The target was a bacterial type II toxin-antitoxin system RelE/ParE family toxin.

Target sequence: MWRVVDHPDAAVEYRRLDAREAVAVDNAIAKLALLGPSLPYPHSSAVRSAEKLRELRPRGGRSITRALYRQFGEVFVVGAYGPEAQHDRKGFAKACRDAELRLNQIEE

Starting antibody Fv, numbered sequentially along each chain: VH: EVQLVQSGAEVKEPGSSVKVSCKASGGNFLDHLYSWVRQAPGQGLEWMGVILPMYGTTNYAQKFQGRVTITADESTTTVYMELSSLRSDDTALYYCARNGLKITRSGLLFFFLDPWGQGTLVTVSS VL: AIRMTQSPSSLSASVGDRVTITCRASQSIGDDLNWYQQKPGKAPKVLIYGASYLHSGVPSRFSGSGSGTDFTLTISRLQPEDFATYYCQQSKHKPGSFGGGTKVEIK

Backbone model:
Amino acid sequence: MWRVVDHPDAAVEYRRLDAREAVAVDNAIAKLALLGPSLPYPHSSAVRSAEKLRELRPRGGRSITRALYRQFGEVFVVGAYGPEAQHDRKGFAKACRDAELRLNQIEE
Amino acid sequence: EVQLVQSGAEVKEPGSSVKVSCKASGGNFLDHLYSWVRQAPGQGLEWMGVILPMYGTTNYAQKFQGRVTITADESTTTVYMELSSLRSDDTALYYCARNGLKITRSGLLFFFLDPWGQGTLVTVSS
Amino acid sequence: AIRMTQSPSSLSASVGDRVTITCRASQSIGDDLNWYQQKPGKAPKVLIYGASYLHSGVPSRFSGSGSGTDFTLTISRLQPEDFATYYCQQSKHKPGSFGGGTKVEIK
């Protein structure tokens, strides 16, 4: 089982999710914890504009929420939660930038 | 290795302002948080505020809200702290420090201040 | 803001002694507690992060313990170079608040 943890600033964003979206995110995180790097599309995809960043897609992409994450050894760290791109293009771009910034802070 | 080098000591009159610089080298400047911490003579450490240079976003301790301004200059990799309306109890050694974030092998994340600048003495004369 | 209470405020000890410093948070901070050492005329240095993790290059005579609200820094065999003031800091909530410090004087 893979460990999945939130960056502290991402944890704040998680707590702002409504209950329905939080449940969808929890289920998506459970799939990532079970399958790790093998978690396939539509549940996870690479982020085109960001090296080493992946997009976790709750409900196979039907959720309006995304978690942006990166692998650190045997652990995945969620750097940000934000809206999916079709729902809010600027919000998604911001979430990706925030995730990269936060994840770049981490020293192994 | 990241190093933080601060500007020299200052002597200021009450009611004036001081701006202290902190030049970062050897690291990724834009991605890291930088805090300002002060220490009055014979006293403990007091956190003042933090900046994220990438966005210029700041968070200030309530005690300093309205008097402190923290800024960053990407081109010189320098963080600044300006404290206005100085009074004698603002006499202190002012430190900048980088907020480090460490991940353990078990996936725990911890923040701590590392490295610190050498400190800048600001003396507010009566 | 979370209040951090250190005790004692000062102590005197001999080389080779075991020294214990305590830190109490006004509410639970999990393991998000750091210890810093500050020598006269110098910037603080981090010794321990996450309550018990030794920062790189810190001698093994330093150790940290505790979780939640009550934390301890221990120096197992005090050395002359350990004369310093020690500060705890919580890092769970912004702003990261410091304890009042403990001055360790070598007899």
């Amino acid at each position: 089982m893979w460990r999945v943890v939130d960056h502290p600033d991402a944890a704040v964003e998680y707590r702002r999710l409504d209950a329905r979206e939080a449940v969808a995110v929890d289920n998506a995180i459970a799939k990532l914890a079970l399958l790790g790097p093998s978690l396939p599309y539509p549940h996870s995809s690479a982020v085109r504009s960001a090296e080493k960043l992946r997009e976790l897609r709750p409900r196979g992409g039907r959720s309006i929420t995304r978690a942006l994450y990166r692998q650190f050894g045997e652990v995945f760290v969620v750097g940000a939660y934000g809206p999916e791109a079709q729902h809010d293009r600027k919000g998604f771009a911001k979430a990706c930038r925030d995730a990269e910034l936060r994840l770049n802070q981490i020293e192994e | 290795e990241v190093q933080l080098v601060q500007s020299g000591a200052e002597v200021k009159e009450p009611g004036s302002s001081v701006k202290v610089s902190c030049k970062a080298s050897g690291g990724n400047f834009l991605d890291h948080l930088y805090s300002w911490v002060r220490q009055a003579p014979g006293q403990g450490l007091e956190w003042m505020g933090v900046i994220l240079p990438m966005y210029g976003t700041t968070n200030y301790a309530q005690k300093f809200q309205g008097r402190v301004t923290i800024t960053a200059d990407e081109s010189t990799t320098t963080v600044y702290m300006e404290l206005s309306s100085l009074r004698s109890d603002d006499t202190a050694l002012y430190y900048c420090a980088r907020n480090g974030l460490k991940i353990t092998r078990s996936g725990l994340l911890f923040f701590f201040l590392d490295p610190w600048g050498q400190g800048t003495l600001v003396t507010v004369s009566s | 803001a979370i209040r951090m209470t250190q005790s004692p405020s000062s102590l005197s000890a001999s080389v080779g002694d075991r020294v214990t410093i305590t830190c109490r948070a006004s509410q639970s901070i999990g393991d998000d507690l750091n210890w810093y050492q500050q020598k006269p005329g110098k910037a603080p240095k981090v010794l321990i992060y996450g309550a018990s993790y030794l920062h790189s290059g810190v001698p093994s005579r330093f150790s940290g313990s505790g979780s939640g609200t009550d934390f301890t820094l221990t120096i197992s065999r005090l050395q002359p170079e350990d004369f310093a003031t020690y500060y705890c800091q919580q890092s769970k909530h912004k702003p990261g608040s410091f304890g009042g410090g403990t001055k360790v004087e070598i007899k």

All structures and effects on binding described here were computed rather than measured.

The first variant carried heavy-chain Arg98→His + Ile103→Lys, both in CDR-H3. Arg98 had formed a salt bridge with target Glu107. Ile103 had packed against target Phe72, Val75, Ile106 and Glu108 while pairing its backbone with Glu107. The modelled interface deteriorated sharply, and the starting design remained the parent sequence. No reliable pose emerged. Losing the salt bridge or placing a charge in a hydrophobic patch could each have been responsible.

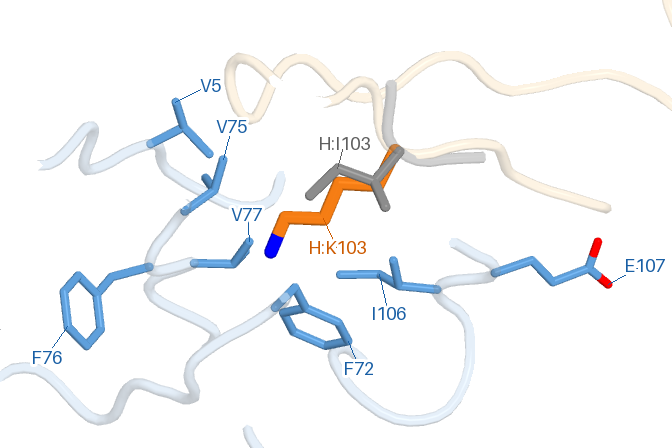
Heavy-chain Ile103→Lys overlaid on the parent pose near target Phe72, Val75 and Ile106, with the old side chain gray, the new one orange and target residues blue. Each close-up shows one of several predicted models, with close polar atoms joined by dashes; the description keeps to bonds found in a majority of the models.

Heavy-chain Leu101→Phe + Leu109→Gln + Phe111→Pro also altered CDR-H3. Leu101 had rested on target Gln105 and Ile106 and hydrogen-bonded backbone to backbone with Glu107. Leu109 had contacted target Ile106, and Phe111 had grazed target His7, Pro8 and Gln105. The combination was predicted to be highly damaging and was discarded. The antibody could not be placed with confidence, possibly because the loop's nonpolar face had been reshaped.

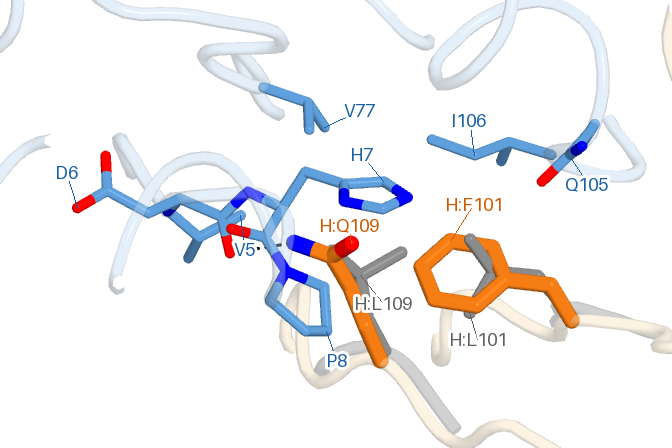
Heavy-chain Leu101→Phe + Leu109→Gln beside target His7, Gln105 and Ile106.

Heavy-chain Leu101→Val + Ser106→Leu + Gly107→His changed the same leucine and the loop tip. There, the Ser106 backbone had hydrogen-bonded to target Arg3, and Gly107 had brushed target Arg3, Val5 and Val75. This variant was predicted to bind far more weakly and was dropped. Its pose was uncertain, but valine may have reached less far while the larger tip residues crowded the target's strands.

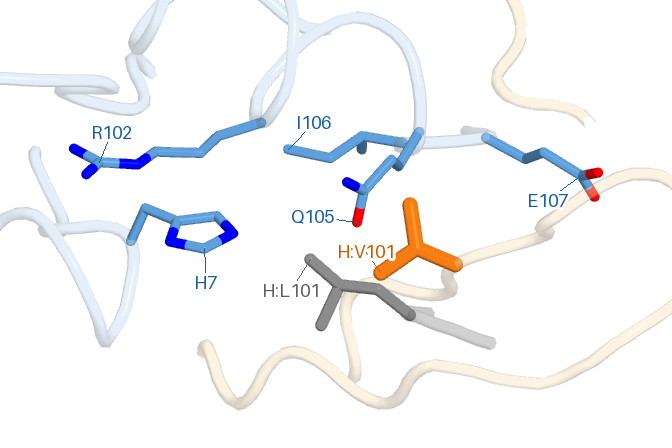
Heavy-chain Leu101→Val near target His7, Gln105 and Ile106.

Heavy-chain Leu109→Lys replaced a side chain that had lain against target Ile106. The mutation was predicted to be strongly deleterious and was not kept. Although no dependable pose was obtained, the result suggested that this nonpolar contact accommodated a charge poorly.

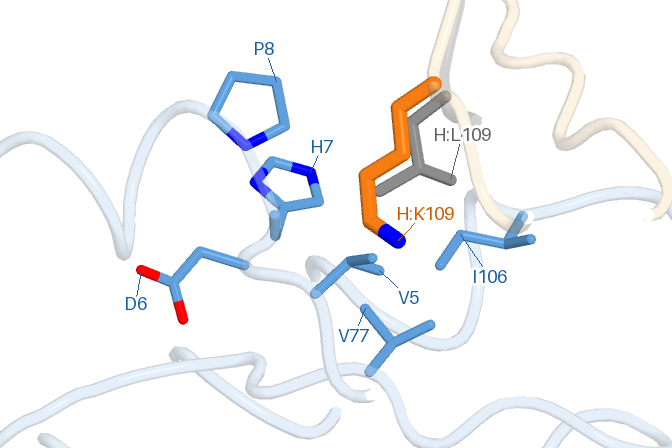
Heavy-chain Leu109→Lys overlaid on the parent pose near target Val5, Val77 and Ile106.

Heavy-chain Asp31→Glu + Leu101→Lys + Leu109→Gln changed both leucines flanking target Ile106, plus a CDR-H1 aspartate that had hydrogen-bonded to target Asn104 and, through its backbone, Gln105. The set was predicted to weaken binding greatly, leaving the parent sequence unchanged. The binding mode was unresolved. Polar replacements for the leucines were a plausible cause, though the longer acidic side chain may also have contributed.

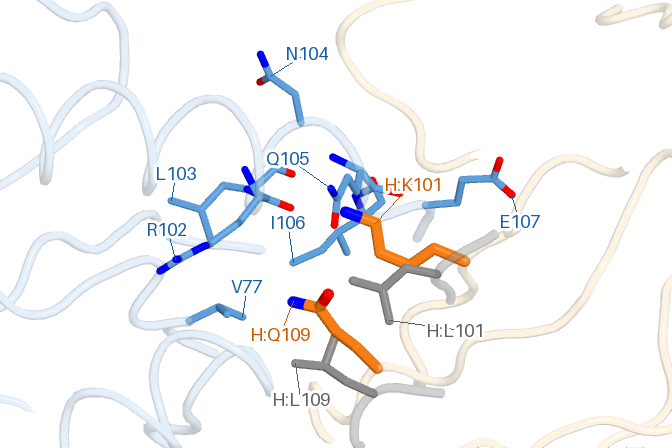
Heavy-chain Leu101→Lys + Leu109→Gln overlaid on the parent pose around target Gln105, Ile106 and Glu107.

In CDR-H2, heavy-chain Tyr55→Lys replaced a residue that had hydrogen-bonded to target Asp98. The modelled interface improved, and this variant became the parent sequence. Lys55 formed a salt bridge with that aspartate and packed against target Leu101. These gains apparently outweighed repulsion from nearby target Lys94.

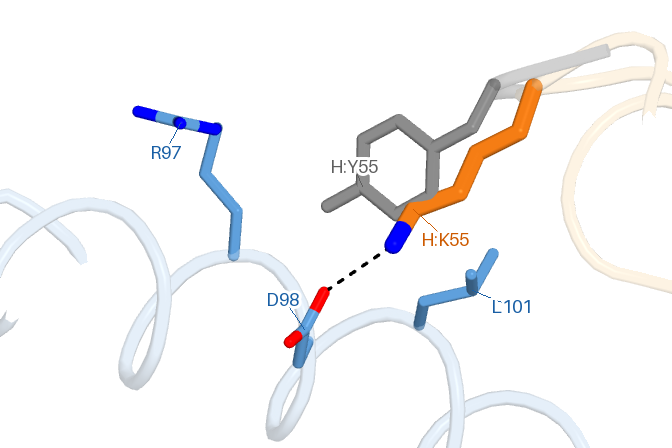
Heavy-chain Tyr55→Lys with target Arg97, Asp98 and Leu101.

Heavy-chain Arg98→Asn + Gly107→Val changed the salt-bridge partner of target Glu107 and the glycine near target Arg3, Val5 and Val75. The pair was predicted to be severely damaging and was set aside. No convincing pose was found. Asparagine could not supply the positive charge, and valine may have distorted the loop tip, but the effects were not separated.

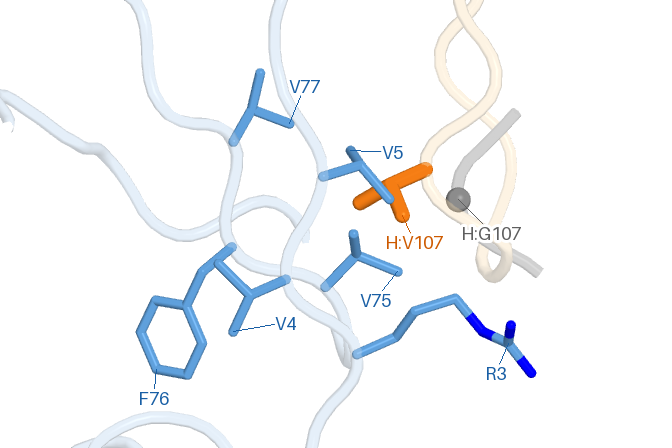
Heavy-chain Gly107→Val overlaid on the parent pose near target Arg3, Val5 and Val75.

Next came heavy-chain Leu33→Pro + Phe111→Trp. Leu33, in CDR-H1, had made no consistent target contact, and Phe111 had only skimmed target His7, Pro8 and Gln105. Together the mutations were predicted to be beneficial, and both were carried forward. Trp111 packed against target Gln105, which Pro33 touched lightly. The larger ring may have filled a gap, and proline may have stiffened CDR-H1.

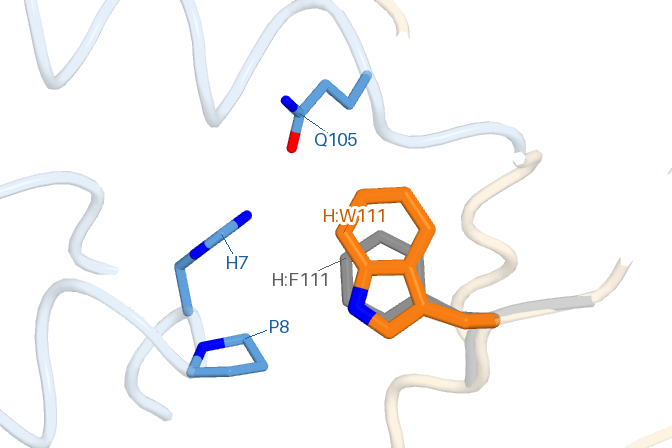
Heavy-chain Phe111→Trp beside target His7, Pro8 and Gln105.

Heavy-chain Ile103→Val shortened a side chain that, in the current parent sequence, contacted target Val75, Ile106 and Glu108. The variant was predicted to bind much more weakly, so isoleucine stayed. Val103 kept the backbone pairing and touched target Phe72 but lost Val75. Heavy-chain Leu109 gained target Val5, while heavy-chain His32 lost target Gln105. Valine was probably too small to fill the hydrophobic patch.

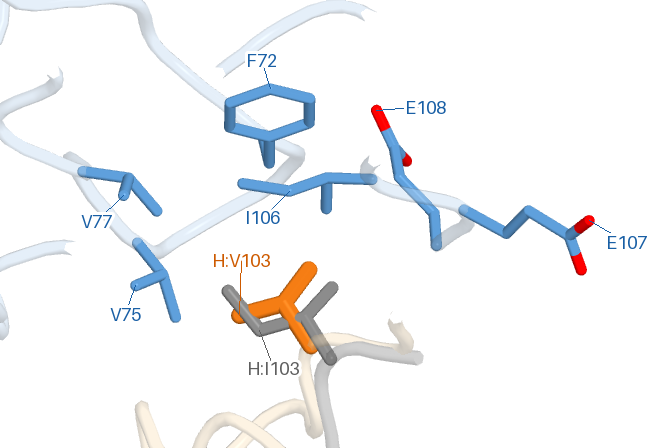
Heavy-chain Ile103→Val among target Phe72, Val75, Val77 and Ile106.

Heavy-chain Asn28→Arg + light-chain His55→Phe changed residues in CDR-H1 and CDR-L2, neither of which had steadily engaged the target. The pair was predicted to strengthen binding and joined the parent sequence. Arg28 hydrogen-bonded to the backbone of target Asn104, whereas light-chain Phe55 still made no stable contact. Heavy-chain Lys102 lost its contacts with target Glu108. Arginine's reach offered one explanation, although an indirect light-chain effect could not be excluded.

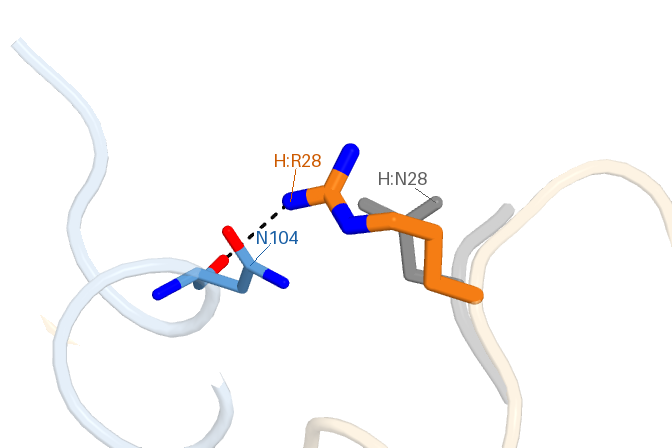
Heavy-chain Asn28→Arg with target Asn104.

In heavy-chain His32→Pro + Met54→Ala + Ile103→Leu, the original residues had packed against target Gln105, target Leu101 and the patch around target Val75, respectively. The combination was predicted to be advantageous and was adopted. Leu103 contacted target Phe72, Val75, Val77 and Ile106 with its backbone pairing intact, and heavy-chain Lys102 regained its hydrogen bond to the target Glu108 backbone. Ala54 still reached target Leu101, while Pro32 only grazed Gln105. Leucine may have fitted the patch more fully, but it was not tested alone.

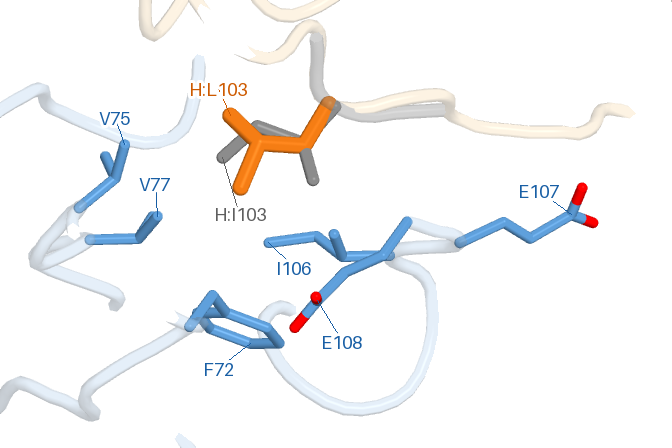
Heavy-chain Ile103→Leu among target Phe72, Val75, Val77 and Ile106.

Heavy-chain Leu103→Lys + Gly107→Asp replaced that leucine and the glycine bordering target Arg3, Val5 and Val75. The modelled interface deteriorated markedly, and neither mutation was retained. Lys103 kept target Val75 and the backbone pairing but lost Phe72, Val77 and Ile106. Asp107 lay against target Arg3 and Val75 without forming a salt bridge, and heavy-chain Asp31 lost packing against target Leu101 and Asn104. The cost of desolvating charges beside nonpolar residues was a likely factor.

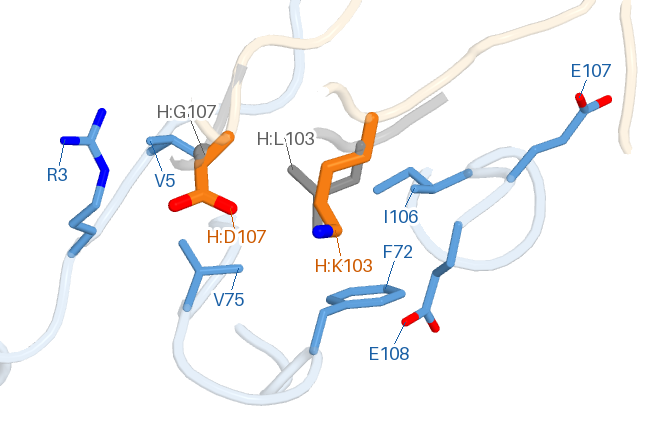
Heavy-chain Leu103→Lys + Gly107→Asp near target Arg3, Phe72, Val75 and Ile106.

Heavy-chain Leu101→Lys, this time alone, altered the residue resting on target Gln105 and Ile106. It was predicted to weaken binding substantially and was rejected. Lys101 hydrogen-bonded to target His7 and Gln105 and preserved the Ile106 contact and backbone pairing. However, heavy-chain Leu103 lost target Ile106, and heavy-chain Lys102 lost its bond to target Glu108. The new hydrogen bonds apparently did not compensate for leucine's nonpolar fit.

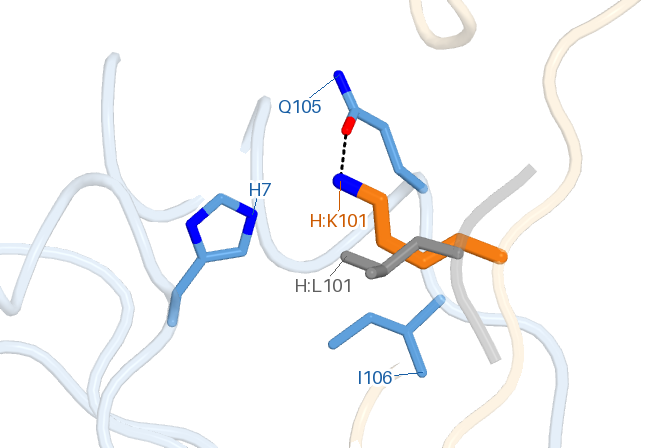
Heavy-chain Leu101→Lys with target His7, Gln105 and Ile106.

Heavy-chain Gly100→Val + Phe112→Val changed CDR-H3 residues that had each made only slight contact with target Glu107. This variant was predicted to bind more tightly, and both mutations were kept. Val100 packed against that glutamate, while Val112 had no lasting target contact. Heavy-chain Leu101 added packing with target His7 and a backbone hydrogen bond with Gln105, and heavy-chain Asp31 gained a hydrogen bond to target Asn104. Valine's preference for extended conformations may have helped align the loop with the target backbone.

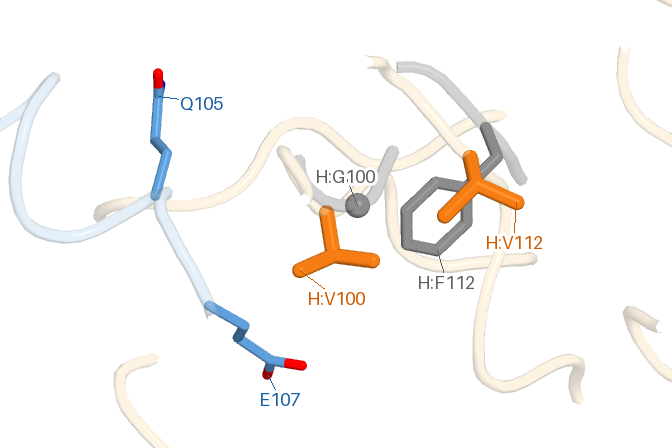
Heavy-chain Gly100→Val + Phe112→Val near target Gln105 and Glu107.

That variant was the best overall, with a confidently modelled interface and far stronger predicted binding than the starting design.

Final sequence: VH: EVQLVQSGAEVKEPGSSVKVSCKASGGRFLDPPYSWVRQAPGQGLEWMGVILPAKGTTNYAQKFQGRVTITADESTTTVYMELSSLRSDDTALYYCARNVLKLTRSGLLFWVLDPWGQGTLVTVSS VL: AIRMTQSPSSLSASVGDRVTITCRASQSIGDDLNWYQQKPGKAPKVLIYGASYLFSGVPSRFSGSGSGTDFTLTISRLQPEDFATYYCQQSKHKPGSFGGGTKVEIK

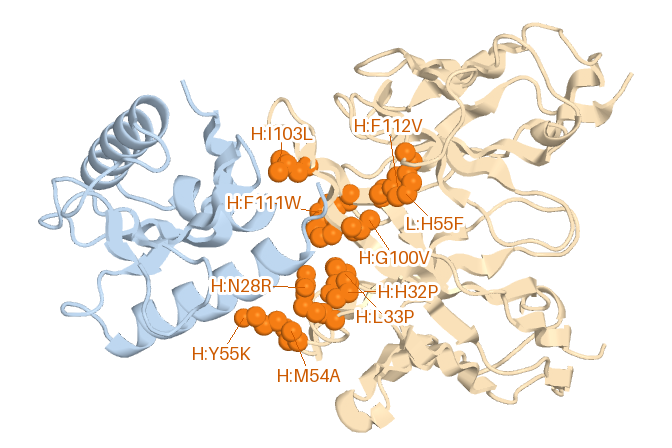
The final complex, with the target pale blue, the antibody pale orange and side chains that differ from the start shown as orange spheres.

Overall, the predictions favored a CDR-H3 that paired its backbone with target Gln105 and Glu107 and covered the adjacent hydrophobic patch. They favored leucine at heavy-chain 101 and 109 around target Ile106, and leucine or isoleucine at heavy-chain 103 against target Val75 and its neighbors. Positive charge suited heavy-chain 55 and 98, opposite target Asp98 and Glu107, while heavy-chain Asp31 hydrogen-bonded to target Asn104. Heavy-chain Arg28, Val100 and Trp111 added peripheral contacts, though each was favored only in combination. The clearest changes to avoid were lysine at heavy-chain 101 or 109 and shortening heavy-chain 103 to valine. Lysine at heavy-chain 103 and replacements of heavy-chain Arg98 or Gly107 were also disfavored, but only alongside other mutations.